Researcher: What are we starting from? I need both sequences, then the site.

Modeller: The target is a DUF4867 domain-containing protein from Bacillota, and the binder is a nanobody, a single antibody domain that binds mainly through three loops. Residues are numbered sequentially along each chain.

Target sequence: MTITKENELKVRDLISPKGSRLAELNKLNPGLNIKDVRENSFIKYGRLIENYDLSVISNYLKEKTEIPERGNTYQPDLAALAGSQIKKDLENDFYGEMPIEIGYCNGKNQHLGALEYHKGAEINIAVTDLILLLGKVQDIENGKYNSENVEAFYLKKGTIVEIYGTTLHFAPCKVEKAGFKCAVILPDQTNLALEKSKNDDFLFAKNKWLLAHPENKRMIEKGAKAAIYGPNIKIEI

Starting binder sequence: QVQLVESGGGLVQAGGSLRLSCAASGSTQPILVMGWYRQAPGKQRELVAAINDEGYTIYADSVKGRFTLSRDNAKNTVYLQMNSLKPEDTAVYYCNVPEGPRYWGQGTQVTVSS

This is the structural model for those sequences.
């Protein structure tokens, strides 16, 4: 069935109308140009995942995990989901018979802080509304990354995205006082401690390459390379 | 895959009213936008109205003031209240979700007699 391009554009204007929650966040964060993840600019960073019912994962996070009082909690591999049919389905189909881990990041983060990437895609499930701050490894120049190249994306609760291996990302940012909950699905053993010497300054853990903002003293003390310049972006809510 | 089921079409005299419903099921993502298009014989399919999950609406000029679109997010259902119907409103009305691969319902016939 065919519709006109003009009608398509009119309907797409409903993604971010004036007076919406996203429009208010952009008033609070002038210059960030926060976009809904369904807008075309996201295709550089990932895609929406269709055709998988991930509600078992979402429900587990809703009912069995907490948002910490301060900072973030990261659990890489939930024992409760290790034998689940959804893990098998994702391994056998989405990840092409490669082993995965299903975990989460819950917290109250508001800052960029750092950017990381993985060899292999990450799946995020927004269990609450949240913002992702995203970049591209292609924008790392002379071992540095300009935080002005970051783009911000609003994910409504229930949104499921793939983040490509070339996508720089870190912890989600909250969009409400209570914080955020986000499922994190990665290749198995991601984030485990390295056992061998390395030459790559960004290699921080198994399957994790990390650039820190100089203001993120904690990550730098843990061995992260201070390689981001520009503002340590903060999401005002 | 998203499935769209329309209901509420029929035959009505000019000046009368009809209420169309469209229920969406099978989505694994939140549905942001739902809308109605219509197609009269020999004409192109045209936008009638669309609504987002926060209740913001747009209407075609030809129906503004006569048609009202509303949405029940808990049921993933939209309702098109059509008042002051005219013979020119005669068409097959299609429910639409424009996101992803663009989903369409089977259509429901509305016929307005003079």
């Amino acid at each position: 069935m065919t519709i006109t391009k003009e009608n398509e554009l009119k309907v797409r204007d409903l993604i971010s109308p004036k007076g919406s929650r996203l429009a208010e966040l952009n008033k609070l964060n002038p210059g960030l140009n926060i976009k809904d993840v369904r807008e075309n600019s996201f295709i550089k960073y990932g895609r929406l995942i269709e055709n998988y019912d991930l509600s078992v994962i979402s429900n587990y996070l809703k009912e069995k995990t907490e948002i910490p009082e301060r900072g973030n909690t990261y659990q890489p591999d939930l024992a409760a989901l290790a034998g689940s049919q959804i893990k098998k389905d994702l391994e056998n189909d989405f990840y092409g018979e490669m082993p995965i881990e299903i975990g989460y990041c819950n917290g109250k983060n508001q800052h960029l802080g750092a950017l990381e990437y993985h060899k292999g895609a990450e799946i995020n499930i927004a269990v609450t509304d949240l913002i992702l701050l995203l970049g591209k490894v292609q924008d790392i120049e002379n071992g540095k990354y300009n935080s002005e190249n970051v783009e911000a994306f609003y994910l409504k609760k229930g949104t499921i995205v793939e983040i490509y291996g070339t996508t720089l990302h870190f912890a989600p940012c909250k969009v409400e006082k209570a914080g955020f909950k986000c499922a994190v699905i990665l290749p198995d053993q991601t984030n485990l401690a390295l056992e061998k010497s390395k030459n790559d300054d960004f290699l921080f853990a198994k399957n994790k390459w990390l650039l820190a903002h100089p203001e993120n003293k904690r990550m730098i003390e843990k061995g992260a390379k201070a390689a981001i310049y520009g503002p340590n972006i903060k999401i005002e809510i | 895959q998203v499935q769209l089921v329309e209901s509420g079409g029929g035959l009505v005299q000019a000046g009368g009213s009809l209420r169309l419903s469209c229920a969406a099921s099978g989505s694994t993502q939140p549905i942001l936008v739902m809308g109605w298009y219509r197609q009269a014989p020999g004409k192109q399919r045209e936008l009638v109205a669309a609504i987002n999950d926060e209740g913001y609406t747009i209407y075609a000029d030809s129906v503004k003031g006569r048609f009202t679109l509303s949405r029940d997010n808990a049921k993933n259902t939209v309702y098109l209240q059509m008042n002051s119907l005219k013979p020119e409103d005669t068409a097959v009305y299609y429910c639409n979700v424009p996101e992803g691969p663009r989903y369409w319902g089977q259509g429901t016939q509305v016929t307005v007699s003079s």

The site combines a helical stretch near the target's start, around Lys10 to Arg21, with neighbouring segments around Arg38, Leu48 to Asp53 and Lys156 to Ile160. It offers greasy side chains such as Val11, Leu14 and Ile15, several positive charges, and exposed backbone. Structures and outcomes alike are computed, not measured: each mutation's effect is inferred from how a structure prediction model rates the interface. Whether any of these designs really binds is unknown.

Researcher: Take the first loop of the binder. What does the mutation leucine 32 to isoleucine do to the starting design?

Modeller: Leucine 32 to isoleucine is predicted to be strongly beneficial, so it becomes the running best. The model cannot settle how the starting design sits on the target, so leucine 32 has no dependable contacts to compare. With isoleucine, the side chain rests against the target's Arg38 and Lys156. Both residues are greasy and equal in size, so the likely difference is side-chain shape.

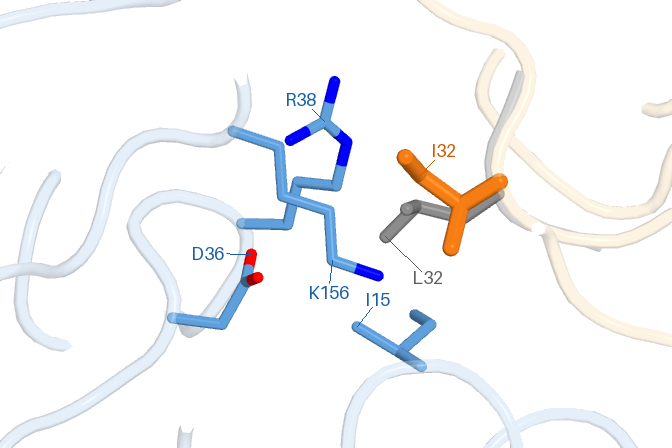
Leucine 32 to isoleucine in the binder, near the target's Ile15, Asp36, Arg38 and Lys156, with the old side chain in gray, the new one in orange and the target's residues in blue. Each close-up shows one of several predicted models, with close polar atoms joined by dashes; the text counts only contacts that most of the models share.

Researcher: On that running best, consider a double variant: valine 33 to isoleucine in the first loop, with glutamate 54 to glutamine in the second. How does it fare?

Modeller: The pair is predicted to be strongly deleterious, and the running best stays as it is. Before the change, valine 33 nestles against the target's Leu14 and Ile15. Glutamate 54 touches Ser20, hydrogen-bonds to the backbone of Arg21 and forms a salt bridge with Lys156. Afterwards the model finds no dependable placement. Glutamine lacks the negative charge needed for that salt bridge, which may contribute, but this variant cannot divide the blame between the two mutations.

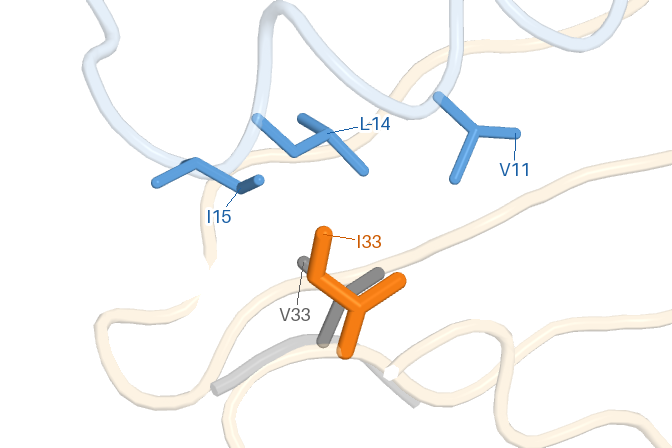
Valine 33 to isoleucine in the binder, near the target's Val11, Leu14 and Ile15.

Researcher: Next, threonine 28 to isoleucine in the first loop, together with glutamate 99 to glycine in the third. What happens?

Modeller: This pair is predicted to be beneficial, and both mutations are carried forward. Threonine 28 touches only the target's Tyr52, while isoleucine reaches Glu50, Tyr52 and Asp53. Glutamate 99 had a salt bridge with Arg38, and glycine has no steady contact with the target. The larger, greasier residue at 28 may outweigh the lost charge pair, but the two mutations are not separated.

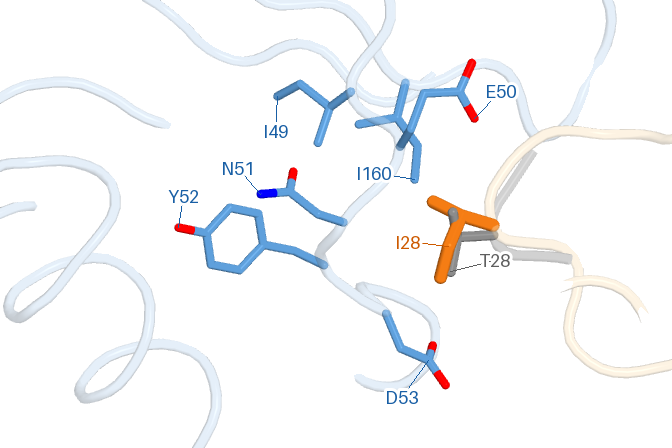
Threonine 28 to isoleucine in the binder, near the target's Glu50, Tyr52 and Asp53.

Researcher: Go back to glutamate 54, now on the updated running best. What about glutamate 54 to proline?

Modeller: Glutamate 54 to proline is predicted to be strongly deleterious, so glutamate stays. In the running best it touches the target's Ser20 and hydrogen-bonds to the backbone of Arg21. Proline keeps no steady contact. Its side chain has neither charge nor any group that can hydrogen-bond, which probably explains much of the loss.

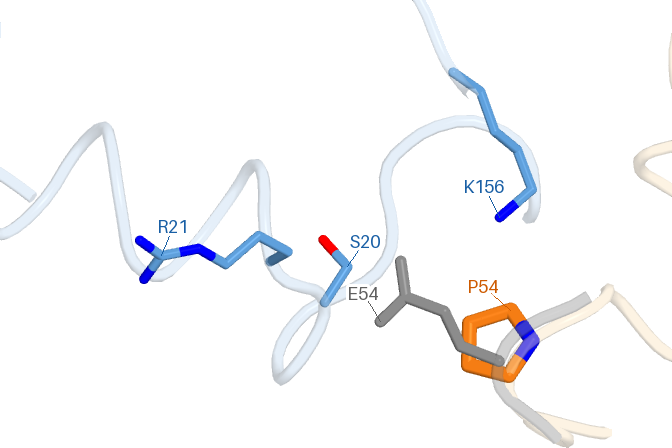
Glutamate 54 to proline in the binder, near the target's Ser20, Arg21 and Lys156.

Researcher: Its neighbour in the second loop is also acidic. What does aspartate 53 to glutamine do?

Modeller: It is predicted to be strongly deleterious, and the running best is unchanged. Aspartate 53 lies against the target's Lys156 and forms a salt bridge with it. Glutamine is polar but uncharged, so it cannot replace that bridge, and the predicted placement is no longer dependable. Losing the negative charge opposite a lysine is the likely reason.

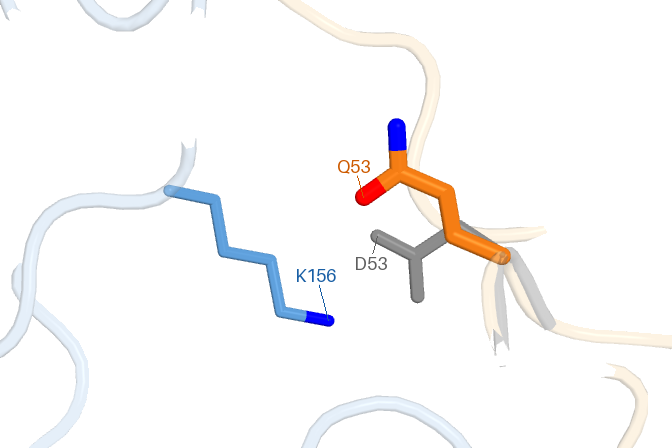
Aspartate 53 to glutamine in the binder, near the target's Lys156, with the variant laid onto the earlier design's pose.

Researcher: Now a variant with two mutations: proline 30 to valine in the first loop and tyrosine 56 to arginine in the second. What is the outcome?

Modeller: Together they are predicted to be strongly deleterious, and neither is kept. Proline 30 sits against the target's Gly158 and Thr159. Tyrosine 56 lies against Pro17 and Gly19, with its side chain hydrogen-bonded to the backbone of Gly19. The variant has no settled placement, so there are no new contacts to read. Arginine swaps an aromatic ring for a positive charge, a plausible problem, but proline 30 to valine could also contribute.

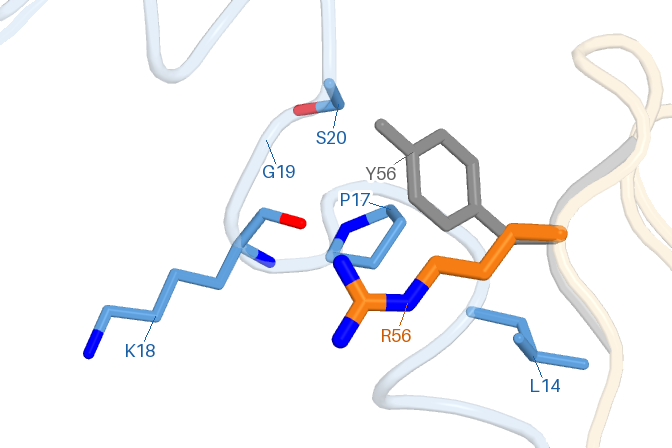
Tyrosine 56 to arginine in the binder, near the target's Pro17, Lys18 and Gly19, with the variant laid onto the earlier design's pose.

Researcher: Then isolate one of them. What does tyrosine 56 to arginine do alone, with proline 30 intact?

Modeller: Alone, it is predicted to be strongly deleterious, and tyrosine stays in the running best. So this mutation is enough to spoil the prediction, while the effect of valine at 30 remains unknown. The contacts with the target's Pro17 and Gly19 can no longer be relied on. Losing the aromatic ring is the likeliest cause.

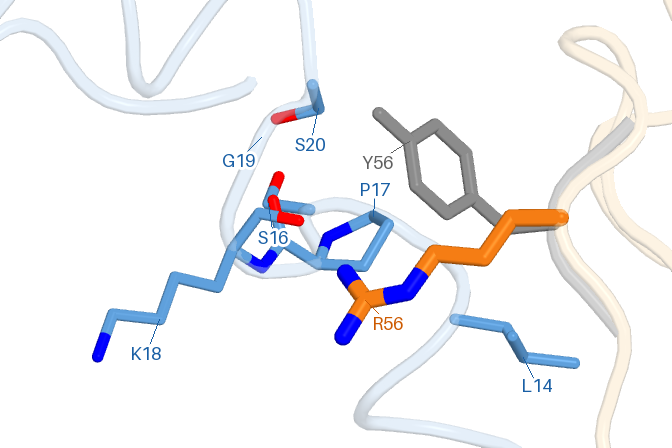
Tyrosine 56 to arginine in the binder as a single mutation, near the target's Pro17, Lys18, Gly19 and Ser20, with the variant laid onto the earlier design's pose.

Researcher: What if position 56 becomes acidic instead? The variant has tyrosine 56 to aspartate and, nearby in the same loop, isoleucine 58 to valine.

Modeller: That variant is predicted to be strongly deleterious, and the running best stands. Besides tyrosine 56 on Pro17 and Gly19, it alters isoleucine 58, which rests on the target's Lys10, Val11 and Leu14. No dependable placement remains. Aspartate, like arginine, lacks an aromatic ring, which may account for the loss. Valine is only slightly smaller than isoleucine, but its share cannot be told apart here.

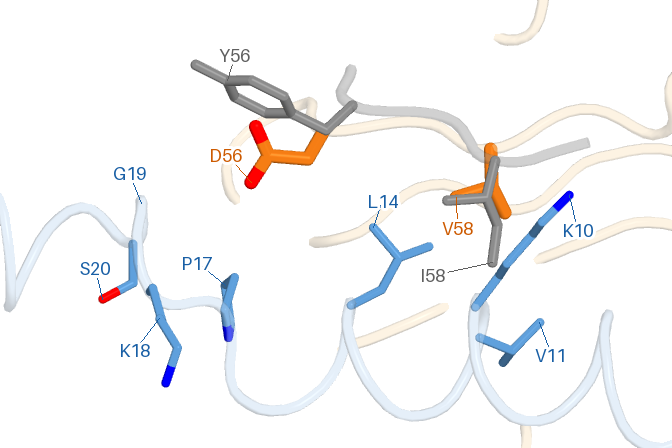
Tyrosine 56 to aspartate and isoleucine 58 to valine in the binder, near the target's Lys10, Val11, Leu14, Pro17 and Gly19.

Researcher: Glutamate 54 to glutamine appeared earlier beside another mutation. What does it do alone on the present running best?

Modeller: By itself it is predicted to be strongly deleterious, so glutamate 54 is retained. The contact with the target's Ser20 and the hydrogen bond to the backbone of Arg21 are no longer dependable. Glutamine is nearly the same size and can still hydrogen-bond, which suggests that the negative charge matters, with Arg21 and Lys156 close by.

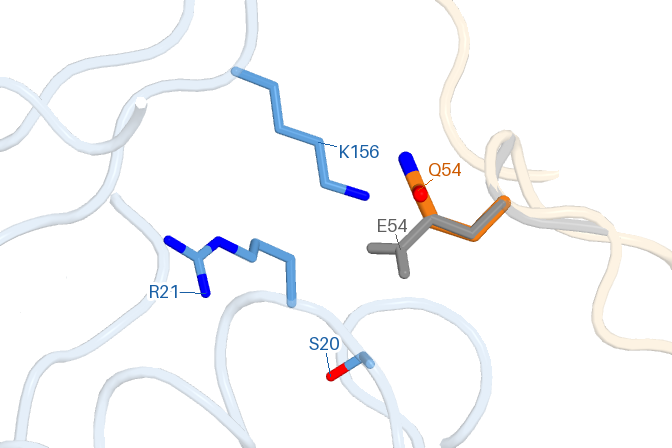
Glutamate 54 to glutamine in the binder, near the target's Ser20, Arg21 and Lys156, with the variant laid onto the earlier design's pose.

Researcher: Position 32 began as leucine. What does isoleucine 32 to leucine do now that the surroundings have changed?

Modeller: The reversal is predicted to be strongly deleterious, and isoleucine stays. Here the model does place the binder. Isoleucine touches the target's Ile15, Arg38 and Lys156; leucine keeps the first two but exchanges Lys156 for Asp36. Elsewhere, isoleucine 28 loses Tyr52 and Asp53, and proline 30 loses Gly158, while serine 27 gains a hydrogen bond to Glu50 and aspartate 53 a salt bridge with Arg38. With gains as well as losses, the contacts do not fully explain so large a drop.

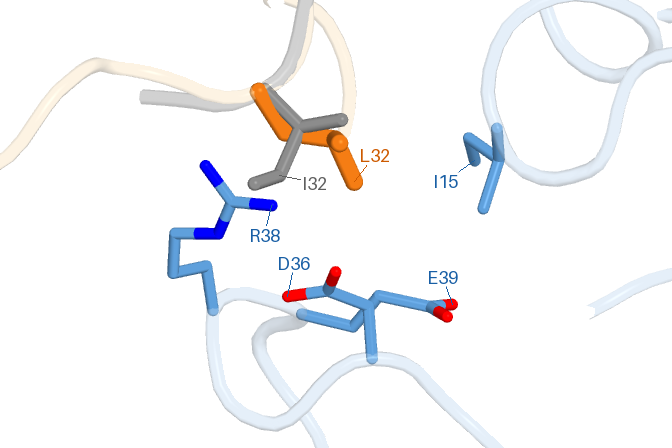
Isoleucine 32 to leucine in the binder, near the target's Ile15, Asp36 and Arg38, with the old binder laid onto the new pose.

Researcher: Glutamine 29, also in the first loop, is polar. What is the effect of glutamine 29 to phenylalanine?

Modeller: Glutamine 29 to phenylalanine is predicted to be strongly deleterious, and the running best does not change. The glutamine side chain touches the target's Leu48 and Ile160 and hydrogen-bonds to the backbone of Ile49 and Ile160. Phenylalanine cannot make those side-chain hydrogen bonds, which probably matters, and the variant has no settled placement.

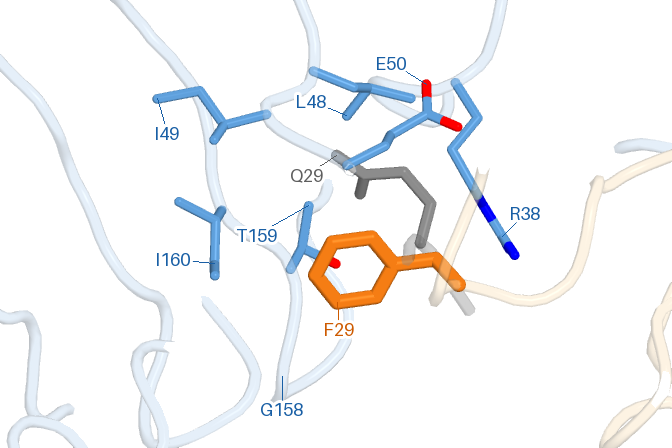
Glutamine 29 to phenylalanine in the binder, near the target's Leu48, Ile49 and Ile160.

Researcher: And glutamine 29 to phenylalanine combined with tyrosine 56 to phenylalanine?

Modeller: The combination is predicted to be strongly deleterious, so neither mutation is adopted. This time the model does place the binder. Phenylalanine 29 touches more of the target than glutamine did, namely Leu48, Ile49, Glu50, Thr159 and Ile160, but its hydrogen bonds to the backbone are gone. Phenylalanine 56 keeps Pro17 and Gly19 and adds Ser20. Since the mutation at 29 is strongly deleterious alone, it is the likelier culprit; extra greasy contact does not seem to repay the lost hydrogen bonds.

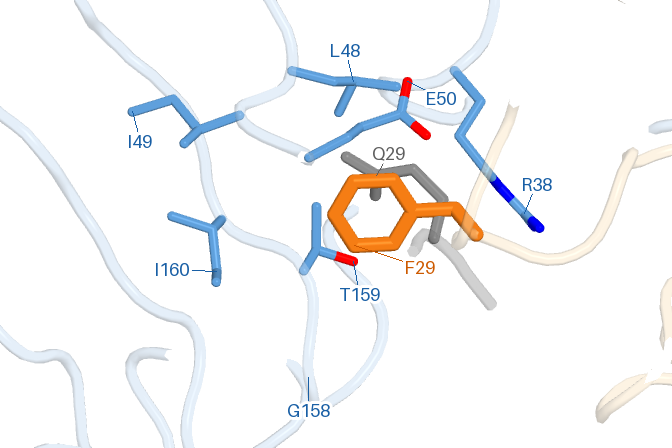
Glutamine 29 to phenylalanine in the binder, from the variant that also changes tyrosine 56, near the target's Leu48, Ile49, Glu50, Thr159 and Ile160.

Researcher: That leaves the other half. What does tyrosine 56 to phenylalanine do with glutamine 29 restored?

Modeller: Tyrosine 56 to phenylalanine is predicted to be beneficial, and it joins the running best. The ring still sits against the target's Pro17 and Gly19 and now also touches Ser20. The hydrogen bond to the backbone of Gly19 disappears with the hydroxyl, so that bond appears dispensable, whereas the aromatic ring does not.

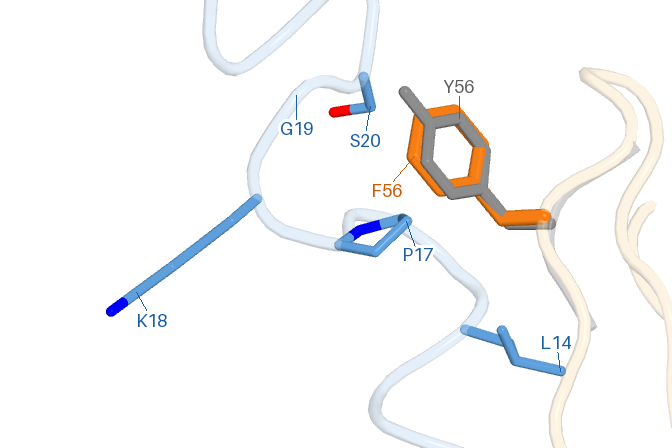
Tyrosine 56 to phenylalanine in the binder, near the target's Pro17, Gly19 and Ser20.

Researcher: On this new running best, try two first-loop mutations: proline 30 to glutamate and valine 33 to tryptophan.

Modeller: The pair is predicted to be strongly deleterious, and the running best is kept. Proline 30 had been against the target's Gly158 and Thr159, and valine 33 against Leu14 and Ile15; neither contact can be relied on afterwards. Tryptophan is much larger than valine and may not fit, but glutamate at 30 is an equally open suspect.

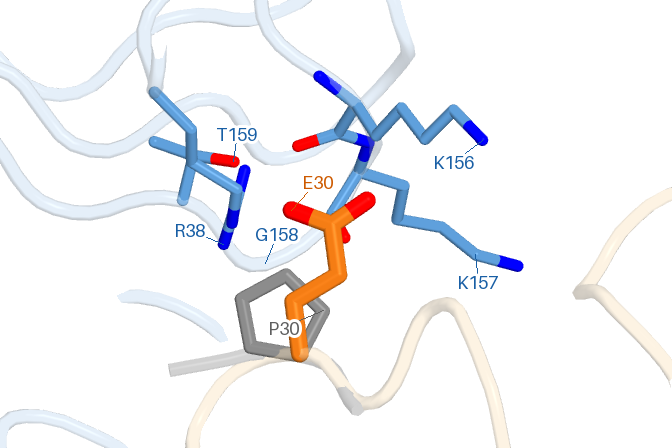
Proline 30 to glutamate in the binder, near the target's Lys156, Lys157, Gly158 and Thr159, with the variant laid onto the earlier design's pose.

Researcher: One more question about position 32: what does isoleucine 32 to glycine do?

Modeller: Isoleucine 32 to glycine is predicted to be strongly deleterious, so isoleucine remains. It touches the target's Ile15 and Arg38, and glycine has no side chain with which to do so. The loss of that greasy surface is the likely reason the placement becomes unsettled.

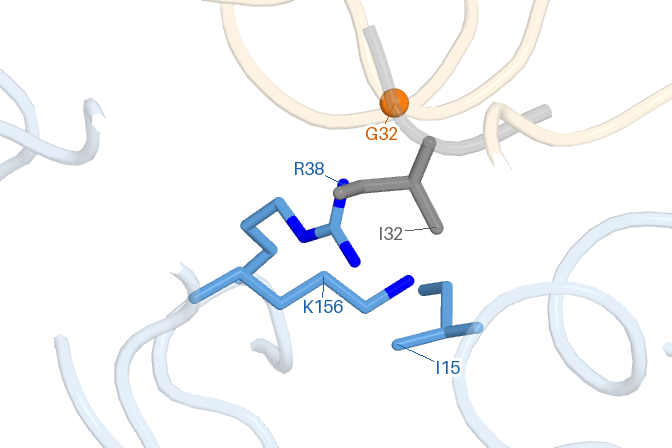
Isoleucine 32 to glycine in the binder, near the target's Ile15, Arg38 and Lys156.

Researcher: Which design is the overall best, then?

Modeller: It is the one carrying threonine 28 to isoleucine, leucine 32 to isoleucine, tyrosine 56 to phenylalanine and glutamate 99 to glycine. It is predicted to be far better than the start, and the model now places it with confidence.

Final binder sequence: QVQLVESGGGLVQAGGSLRLSCAASGSIQPIIVMGWYRQAPGKQRELVAAINDEGFTIYADSVKGRFTLSRDNAKNTVYLQMNSLKPEDTAVYYCNVPGGPRYWGQGTQVTVSS

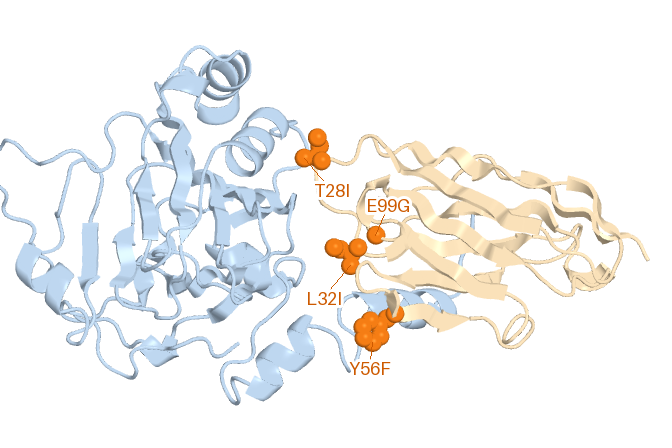
The whole final complex, with the target in pale blue, the binder in pale orange and the side chains that differ from the start as orange spheres.

Researcher: What does this target want from a binder?

Modeller: The predictions favor a first loop that is mostly greasy but keeps one polar residue. Position 32 wants isoleucine; leucine and glycine both fare far worse. Position 29 wants glutamine, whose side chain bonds to the backbone of the target's Ile49 and Ile160; phenylalanine is best avoided. Isoleucine at 28 looks favorable, though it was tested only alongside glycine at 99.

In the second loop, the predictions favor acids at 53 and 54, near Lys156 and Arg21. Glutamine fails at both positions, and proline fails at 54. Position 56 wants an aromatic ring against Pro17 and Gly19, with phenylalanine preferred to tyrosine; arginine is to be avoided, and probably aspartate too, though that came with a second mutation.

Proline 30, valine 33 and isoleucine 58 all touch the target in the final design, so keeping them is the cautious choice. Their replacements were tested only in combinations, so their own effects remain open.